Mutating a nanobody against a flavodoxin-like protein

The target is a flavodoxin-like domain-containing protein from Actinomycetota.

Target sequence: MKGMVVYKSWWGSCKRIAEAIAEGLMETGHEVRLVAVEEAGKPDPSLDFVVIGAATRWPGAWPKIKRYAKRFTKKSFAGKPFATFSTGGSVNTDEPLTQASEVLYELLEARGLVALAPPFKAAIEGYKPPGKGEDRGTLPDSELTRAREFGRELGRKLSIGKPYST

Starting nanobody, numbered sequentially: QVKLQQSGGGLVQPGGSLRLSCAASESIREILRMGWYRQAPGNQRELVATIGLSGKIRYADSVKGRFTISRDNAKNTVYLQMNNLEPGDTAVYYCNLLAEIEEGYYLNYWGQGTQVTVSS

A model of the two together, with the target as the first chain:
Amino acid sequence: MKGMVVYKSWWGSCKRIAEAIAEGLMETGHEVRLVAVEEAGKPDPSLDFVVIGAATRWPGAWPKIKRYAKRFTKKSFAGKPFATFSTGGSVNTDEPLTQASEVLYELLEARGLVALAPPFKAAIEGYKPPGKGEDRGTLPDSELTRAREFGRELGRKLSIGKPYST
Amino acid sequence: QVKLQQSGGGLVQPGGSLRLSCAASESIREILRMGWYRQAPGNQRELVATIGLSGKIRYADSVKGRFTISRDNAKNTVYLQMNNLEPGDTAVYYCNLLAEIEEGYYLNYWGQGTQVTVSS
Repeated sequence: MKGMVVYKSWWGSCKRIAEAIAEGLMETGHEVRLVAVEEAGKPDPSLDFVVIGAATRWPGAWPKIKRYAKRFTKKSFAGKPFATFSTGGSVNTDEPLTQASEVLYELLEARGLVALAPPFKAAIEGYKPPGKGEDRGTLPDSELTRAREFGRELGRKLSIGKPYST
Repeated sequence: QVKLQQSGGGLVQPGGSLRLSCAASESIREILRMGWYRQAPGNQRELVATIGLSGKIRYADSVKGRFTISRDNAKNTVYLQMNNLEPGDTAVYYCNLLAEIEEGYYLNYWGQGTQVTVSS
């Protein structure tokens, strides 16, 4: 199948996750356009599937990827498979922030696309925001391995046409 | 500041019914998802049901056919109708909203919790 992996990254970690997911998809026999949201252009109605993700940011500094998600019109994209992903420093904490993948999931589903999987959430380790020792954190290699396997699972589901139902 | 006010719940015999409700106390820019979760003593909080922006509904396998989620957008209120209750449904039930409070800024809001007890 032909699809895209579109992302918004700030410091490179979300881009690396997007690359790993795209590799997993290609390993299962799919053609994938990997692109930053700033370079993506209008959504191509000929795509068979869409994968979209962003780094999780407080206070929601990813309006470009949100606006891009809204450009997937029901007329052209209803019924097409999708998945979402995000990176975040709070994923494994007791009180995780709302992840960008959760928001993107609801936005695409509302536009009539059909989810292939729950939102994928990659954990950034050691992140410290400005004013608290400032550290952009580290993306563990195990998260890249998980992301590549997520891409393979999406690809297998695309080949058999099995959507995420629950 | 958004607050969720839950109501309903209580003690009921097996096979009985209860209806939970949860209302937002203030205006919200947009609600993307409303849902119900539950937590029994010693367990992690688990999903019960959600209803998304499109109206798409999801249920946990353990409650399918017995529970019904619905929403009233005019009142920013979500409901859970629980029929044919079993002792295994005993838990504290929490409502959840995923909402946009400012352009591009999203938060999960949680209700205070409502005890449901199904006693044999």

All structures and binding changes here are computed predictions, unconfirmed by measurement.

Step 1. The nanobody's K56 (CDR2) rests against target E109, and its Y105 (CDR3) against target P59 and G60. What do K56Y and Y105L do?

Result: Predicted binding is weaker, and the starting design stays. No reliable pose emerges, so contacts cannot show which mutation is responsible.

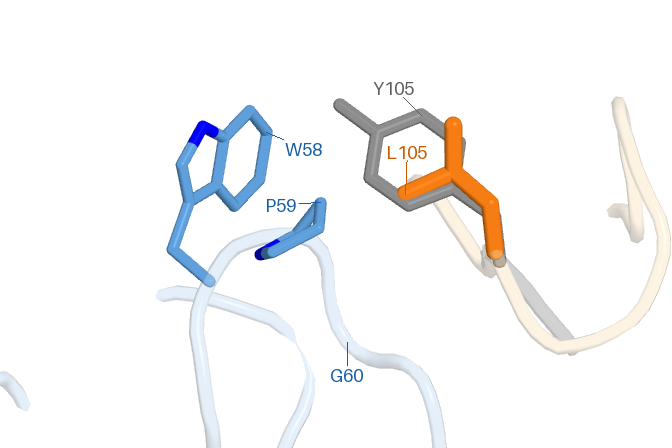
Y105L near target W58, P59 and G60, with the old side chain gray, the new one orange and target residues blue. These views use one predicted model apiece and draw its polar contacts as dashes; the text follows the consensus of the predictions, so the two can differ.

Step 2. Nanobody S54 (CDR2) lies against target A110. How does S54G fare with K56H and Y105R, at the two positions just tried?

Result: The trio is expected to enhance affinity and becomes the best design so far. H56 hydrogen-bonds to target E109, R105 forms a salt bridge with target E95, and G54 only grazes A110. Pairing with these acidic residues may outweigh the loss of nanobody L32's packing on target L107 and nanobody N108's side-chain bond to target T98.

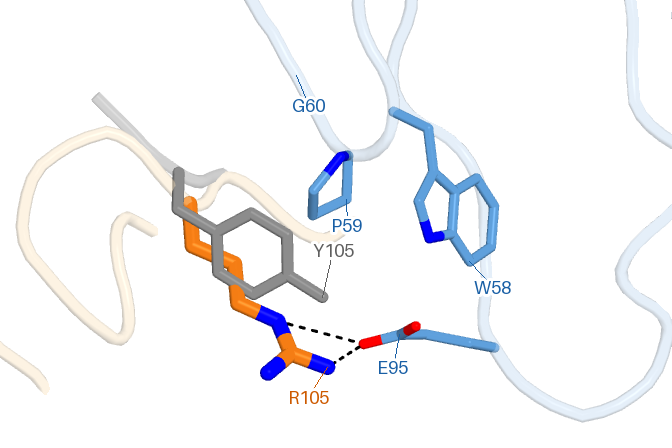
Y105R with target W58, P59, G60 and E95.

Step 3. Nanobody I57 (CDR2) and I101 (CDR3) have no lasting target contact, while G104 (CDR3) brushes target P59 and K66. What follows from I57T, I101L and G104D?

Result: Predicted binding is about the same, so none is kept. D104 forms a salt bridge with K66, while T57 and L101 stay out of contact. A new charge pair evidently does not guarantee a gain.

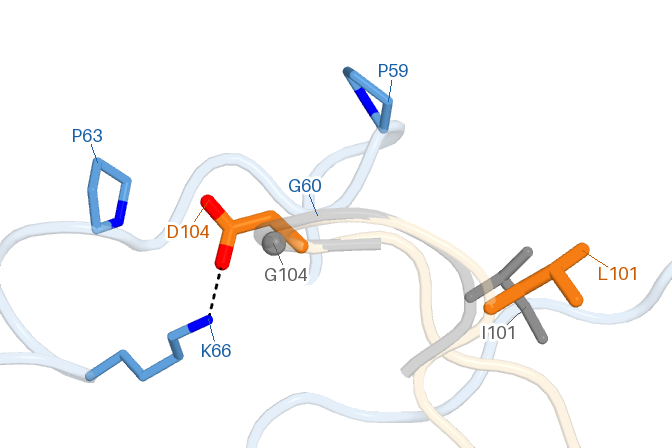
G104D and I101L with target P59, G60, P63 and K66.

Step 4. In CDR3, the nanobody's E102 makes no steady contact and R105 pairs with target E95. What happens with E102S and R105S?

Result: This pair is far inferior by the score and is dropped. The binding pose is uncertain. Serine is too short and uncharged to replace arginine's salt bridge, a plausible cost, though E102S may contribute.

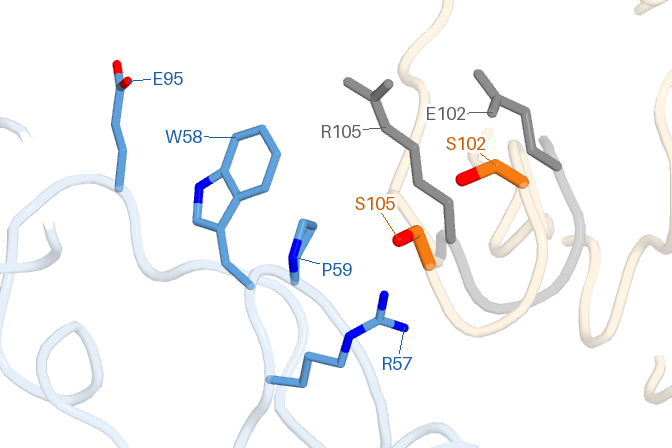
R105S and E102S with target R57, W58, P59 and E95.

Step 5. Also in CDR3, L107 lightly touches target P96 and T98, and N108 makes a backbone hydrogen bond to T98. How do L107P and N108Q compare?

Result: Predicted binding is stronger, and both are carried forward. Q108 hydrogen-bonds to target E102, although nanobody L98 stops packing there, and P107 just grazes T98. Glutamine's longer reach may help, as may proline's stiffening of the loop.

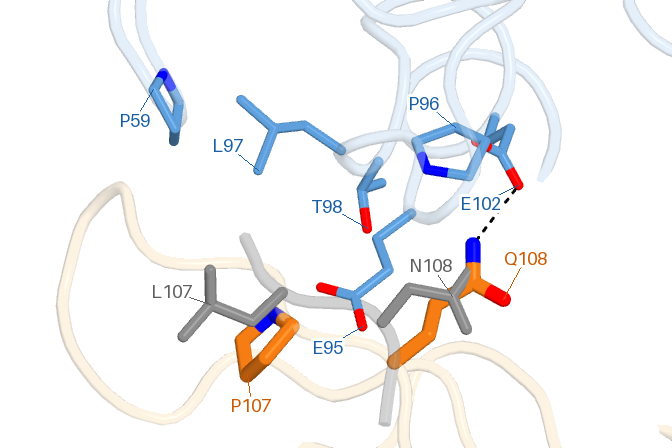
N108Q and L107P with target E95, P96, T98 and E102.

Step 6. Nanobody Y106 (CDR3) packs against target W62, K66, T98 and V103, hydrogen-bonding to K66 and, through the backbone, to T98. Its neighbor P107 skims T98. What comes of Y106L and P107F?

Result: They are expected to reduce affinity greatly and are discarded. No dependable pose is found. Leucine lacks tyrosine's ring and hydroxyl, and replacing proline could loosen the loop.

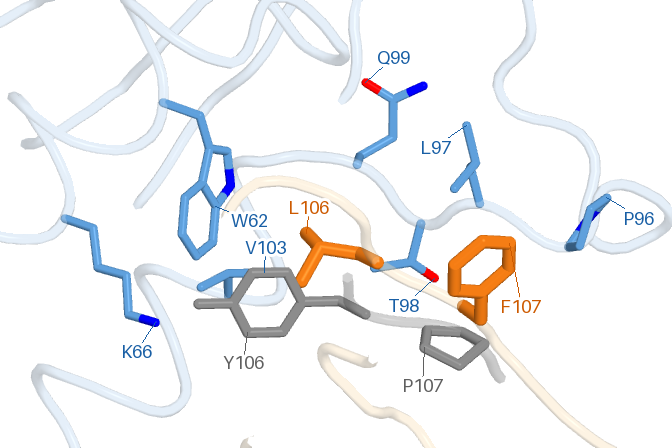
Y106L and P107F with target W62, K66, T98 and V103.

Step 7. Nanobody R58 (CDR2) hydrogen-bonds to target Y105, forms a salt bridge with E109 and lies against Y164 and T166. Nanobody Y106 sits by target W62, and Q108 bonds to target E102. What about R58K, Y106G and Q108R?

Result: Predicted binding is much weaker, so the step 5 design stays. The pose moves, K58 retains only T166, and G106 and R108 lose steady contact. Nanobody E103 also loses a salt bridge with target K66. Several anchors probably fail together.

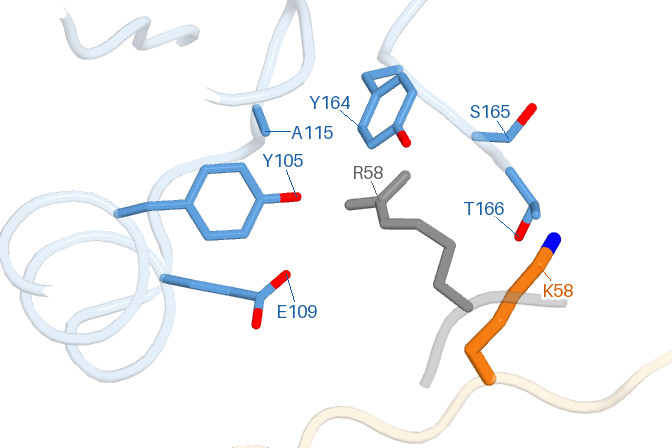
R58K with target Y105, E109, Y164 and T166.

Step 8. Nanobody L32 (CDR1) packs against target V103 and E106, L98 (CDR3) against T98, and Y106 against the patch around W62. What is the effect of L32Y, L98F and Y106R?

Result: The variant is far inferior by the score and is set aside. Y32 keeps its partners and F98 adds target E102, V103 and E106, but R106 only brushes T98. The nanobody shifts, losing contacts with target K66, E109 and Y164. Extra packing apparently cannot offset this, and arginine may be unwelcome beside positively charged K66.

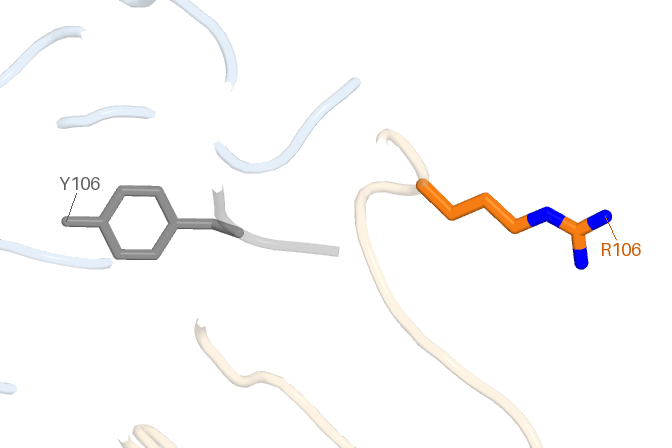
Y106R, with the old binder laid onto the new pose and no target residue close enough to draw.

Step 9. Beside nanobody R58, which holds target Y105 and E109, Y59 (CDR2) grazes target T166. How do R58Y and Y59G perform?

Result: These mutations are expected to reduce affinity and are not kept. Neither new residue contacts the target steadily, and nanobody H56 loses its bond to E109. Leaving that glutamate without its partners is a likely cause.

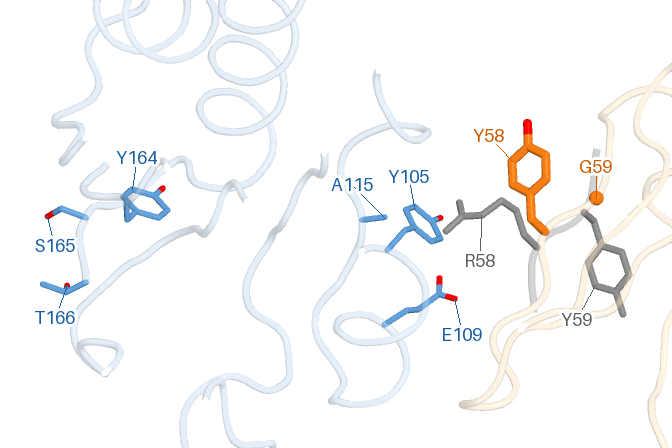
R58Y and Y59G with target Y105, E109, Y164 and T166.

Step 10. Nanobody G54 has slight contact with target A110, as E100 (CDR3) does with target K66. What do G54L and E100L bring?

Result: Predicted binding is far weaker, and the pair is dropped. With no trustworthy pose, contacts offer no explanation. Leucine might crowd position 54, or the lost negative charge near K66 might matter.

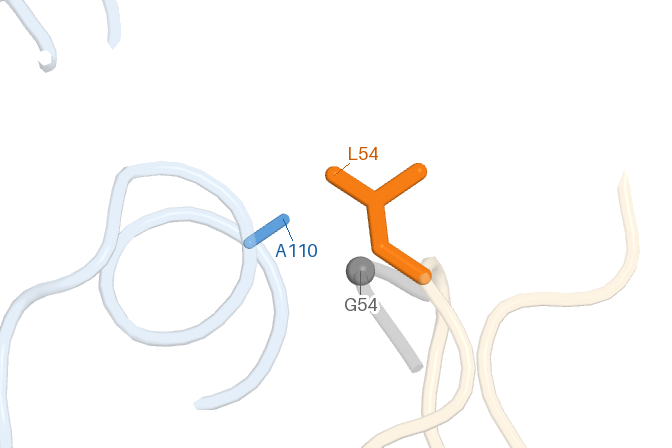
G54L beside target A110.

Step 11. In CDR2, G52 skims target E106 and Y59 skims T166, while nanobody Y106 hydrogen-bonds to target K66. What happens with G52L, Y59Q and Y106F?

Result: The combination is much inferior by the score and is left behind. Its pose is unresolved. Phenylalanine lacks the hydroxyl for bonding to K66, but added bulk at 52 or the change at 59 could also be responsible.

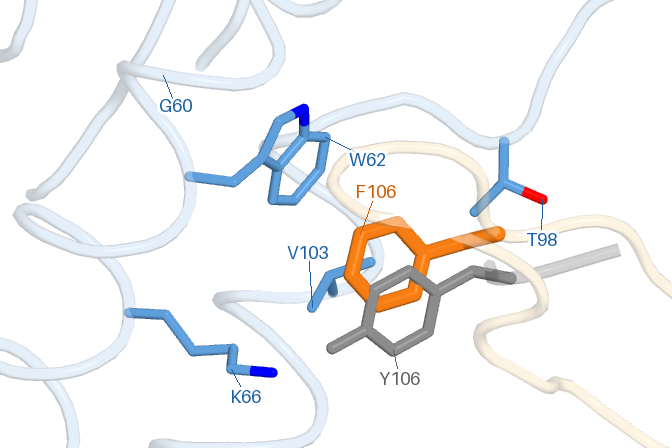
Y106F with target G60, W62, K66, T98 and V103.

Step 12. Nanobody E30 (CDR1) has no stable contact, and G104 now shares a backbone hydrogen bond with target G60. How do E30R and G104D fare?

Result: They are expected to enhance affinity and join the best design so far. D104 forms a salt bridge with target K66 as nanobody E103 gives one up, and R30 brushes target L107. Nanobody R33 loses its salt bridge to target E106, and H56 its bond to E109, so contacts alone do not explain the gain. G104D was part of a neutral change in step 3. Perhaps R30's charge suits the acidic helix nearby, or the altered CDR3 accommodates aspartate better.

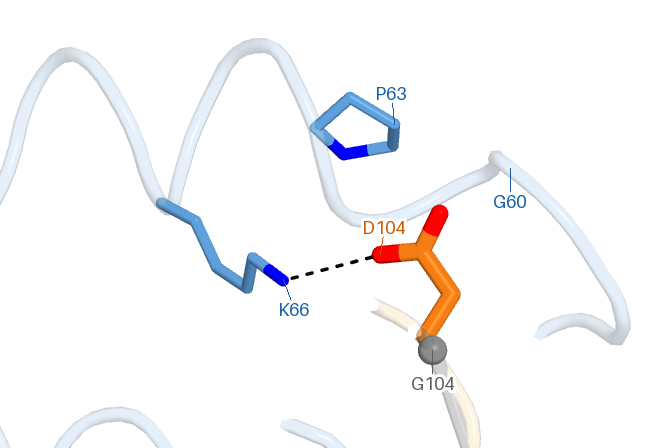
G104D with target G60, P63 and K66.

Step 13. Nanobody G54 still grazes target A110, and R58 bonds to target Y105, E109 and the backbone of Y164. What follows from G54S and R58L?

Result: Predicted binding is much weaker, and neither is retained. S54 lightly touches E109 and A110, L58 only skims S165 and T166, and framework K64 lets go of target T166. Serine was present at the start, so losing arginine's polar network seems the likelier cause.

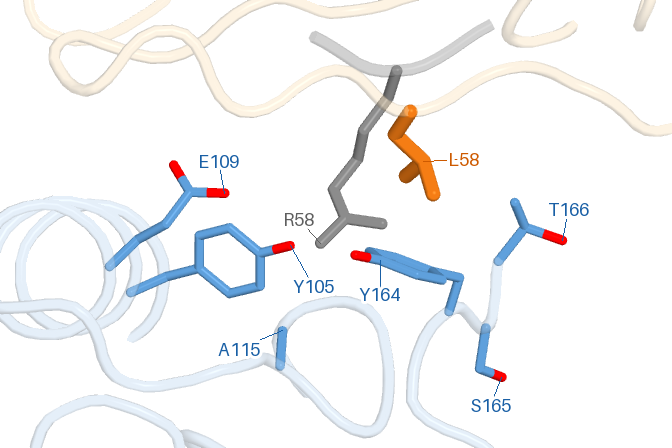
R58L with target Y105, E109, Y164 and T166.

Step 14. In CDR3, E103 makes a backbone hydrogen bond to target K66, and D104 pairs with its charge. What do E103Y and D104V do?

Result: They are expected to reduce affinity sharply and are discarded. The pose changes, Y103 has no lasting contact, V104 brushes target P59, and nanobody K64 loses its bond to T166. Removing both acids probably releases the loop from K66.

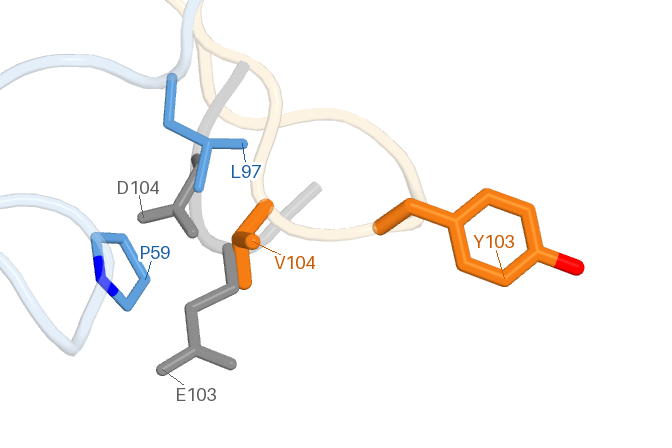
D104V and E103Y near target P59 and L97, with the old binder laid onto the new pose.

Step 15. Nanobody L53 (CDR2) packs on target A110 and makes a backbone hydrogen bond to E106, while D104 pairs with K66. How do L53F and D104E compare?

Result: The variant is inferior by the score and is not kept. F53 retains A110 but loses the hydrogen bond, and E104 lies against target G60 and P63 without the salt bridge. Nanobody R58 gains contacts with target Y105 and E106, while L32 leaves V103. Glutamate may be too long here, though L53F could share the blame.

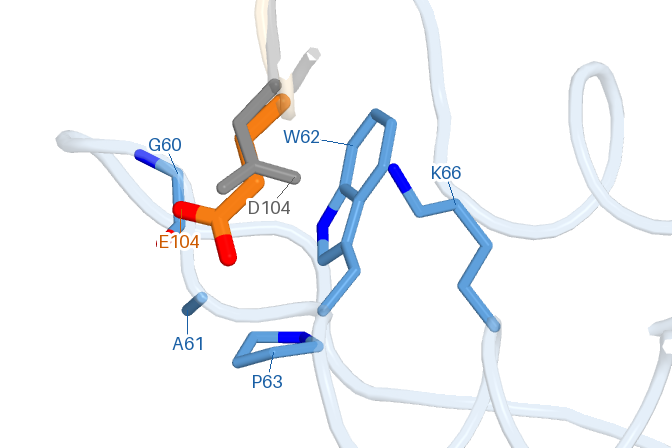
D104E with target G60, W62, P63 and K66.

The best design overall comes from step 12 and carries E30R, S54G, K56H, G104D, Y105R, L107P and N108Q. Its predicted binding is far stronger than the start's, with a confidently modelled interface.

Final sequence: QVKLQQSGGGLVQPGGSLRLSCAASESIRRILRMGWYRQAPGNQRELVATIGLGGHIRYADSVKGRFTISRDNAKNTVYLQMNNLEPGDTAVYYCNLLAEIEEDRYPQYWGQGTQVTVSS

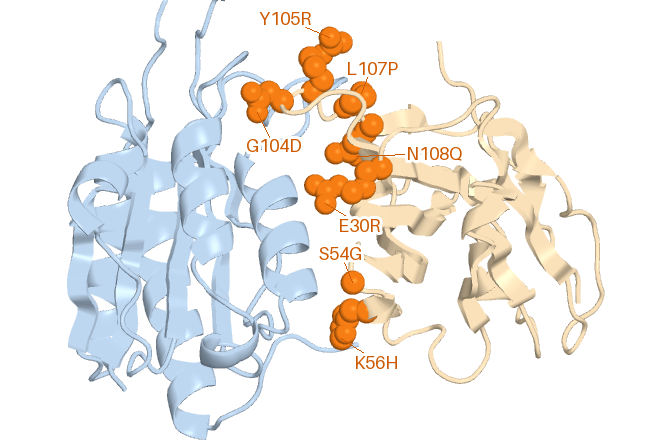
The final complex, with the target pale blue, the nanobody pale orange and side chains that differ from the start as orange spheres.

Since every step combines mutations, individual preferences are inferences. The predictions favor tyrosine at nanobody position 106, packing on target W62, T98 and V103 and bonding to K66, and arginine at 58, linking target Y105, E109 and Y164. Every variant replacing either has weaker predicted binding.

Around these anchors, they favor a short acid at 104 for target K66, glutamine at 108 for target T98 and E102, and arginine at 105, which ends up packing on target W58. Along the acidic helix, nanobody R33 pairs with target E102, H56 rests on E109, and leucines 32 and 53 cover V103 and A110. The predictions argue against adding bulk at 52 to 54, stripping the acids near K66, and gaining packing at the expense of the anchors.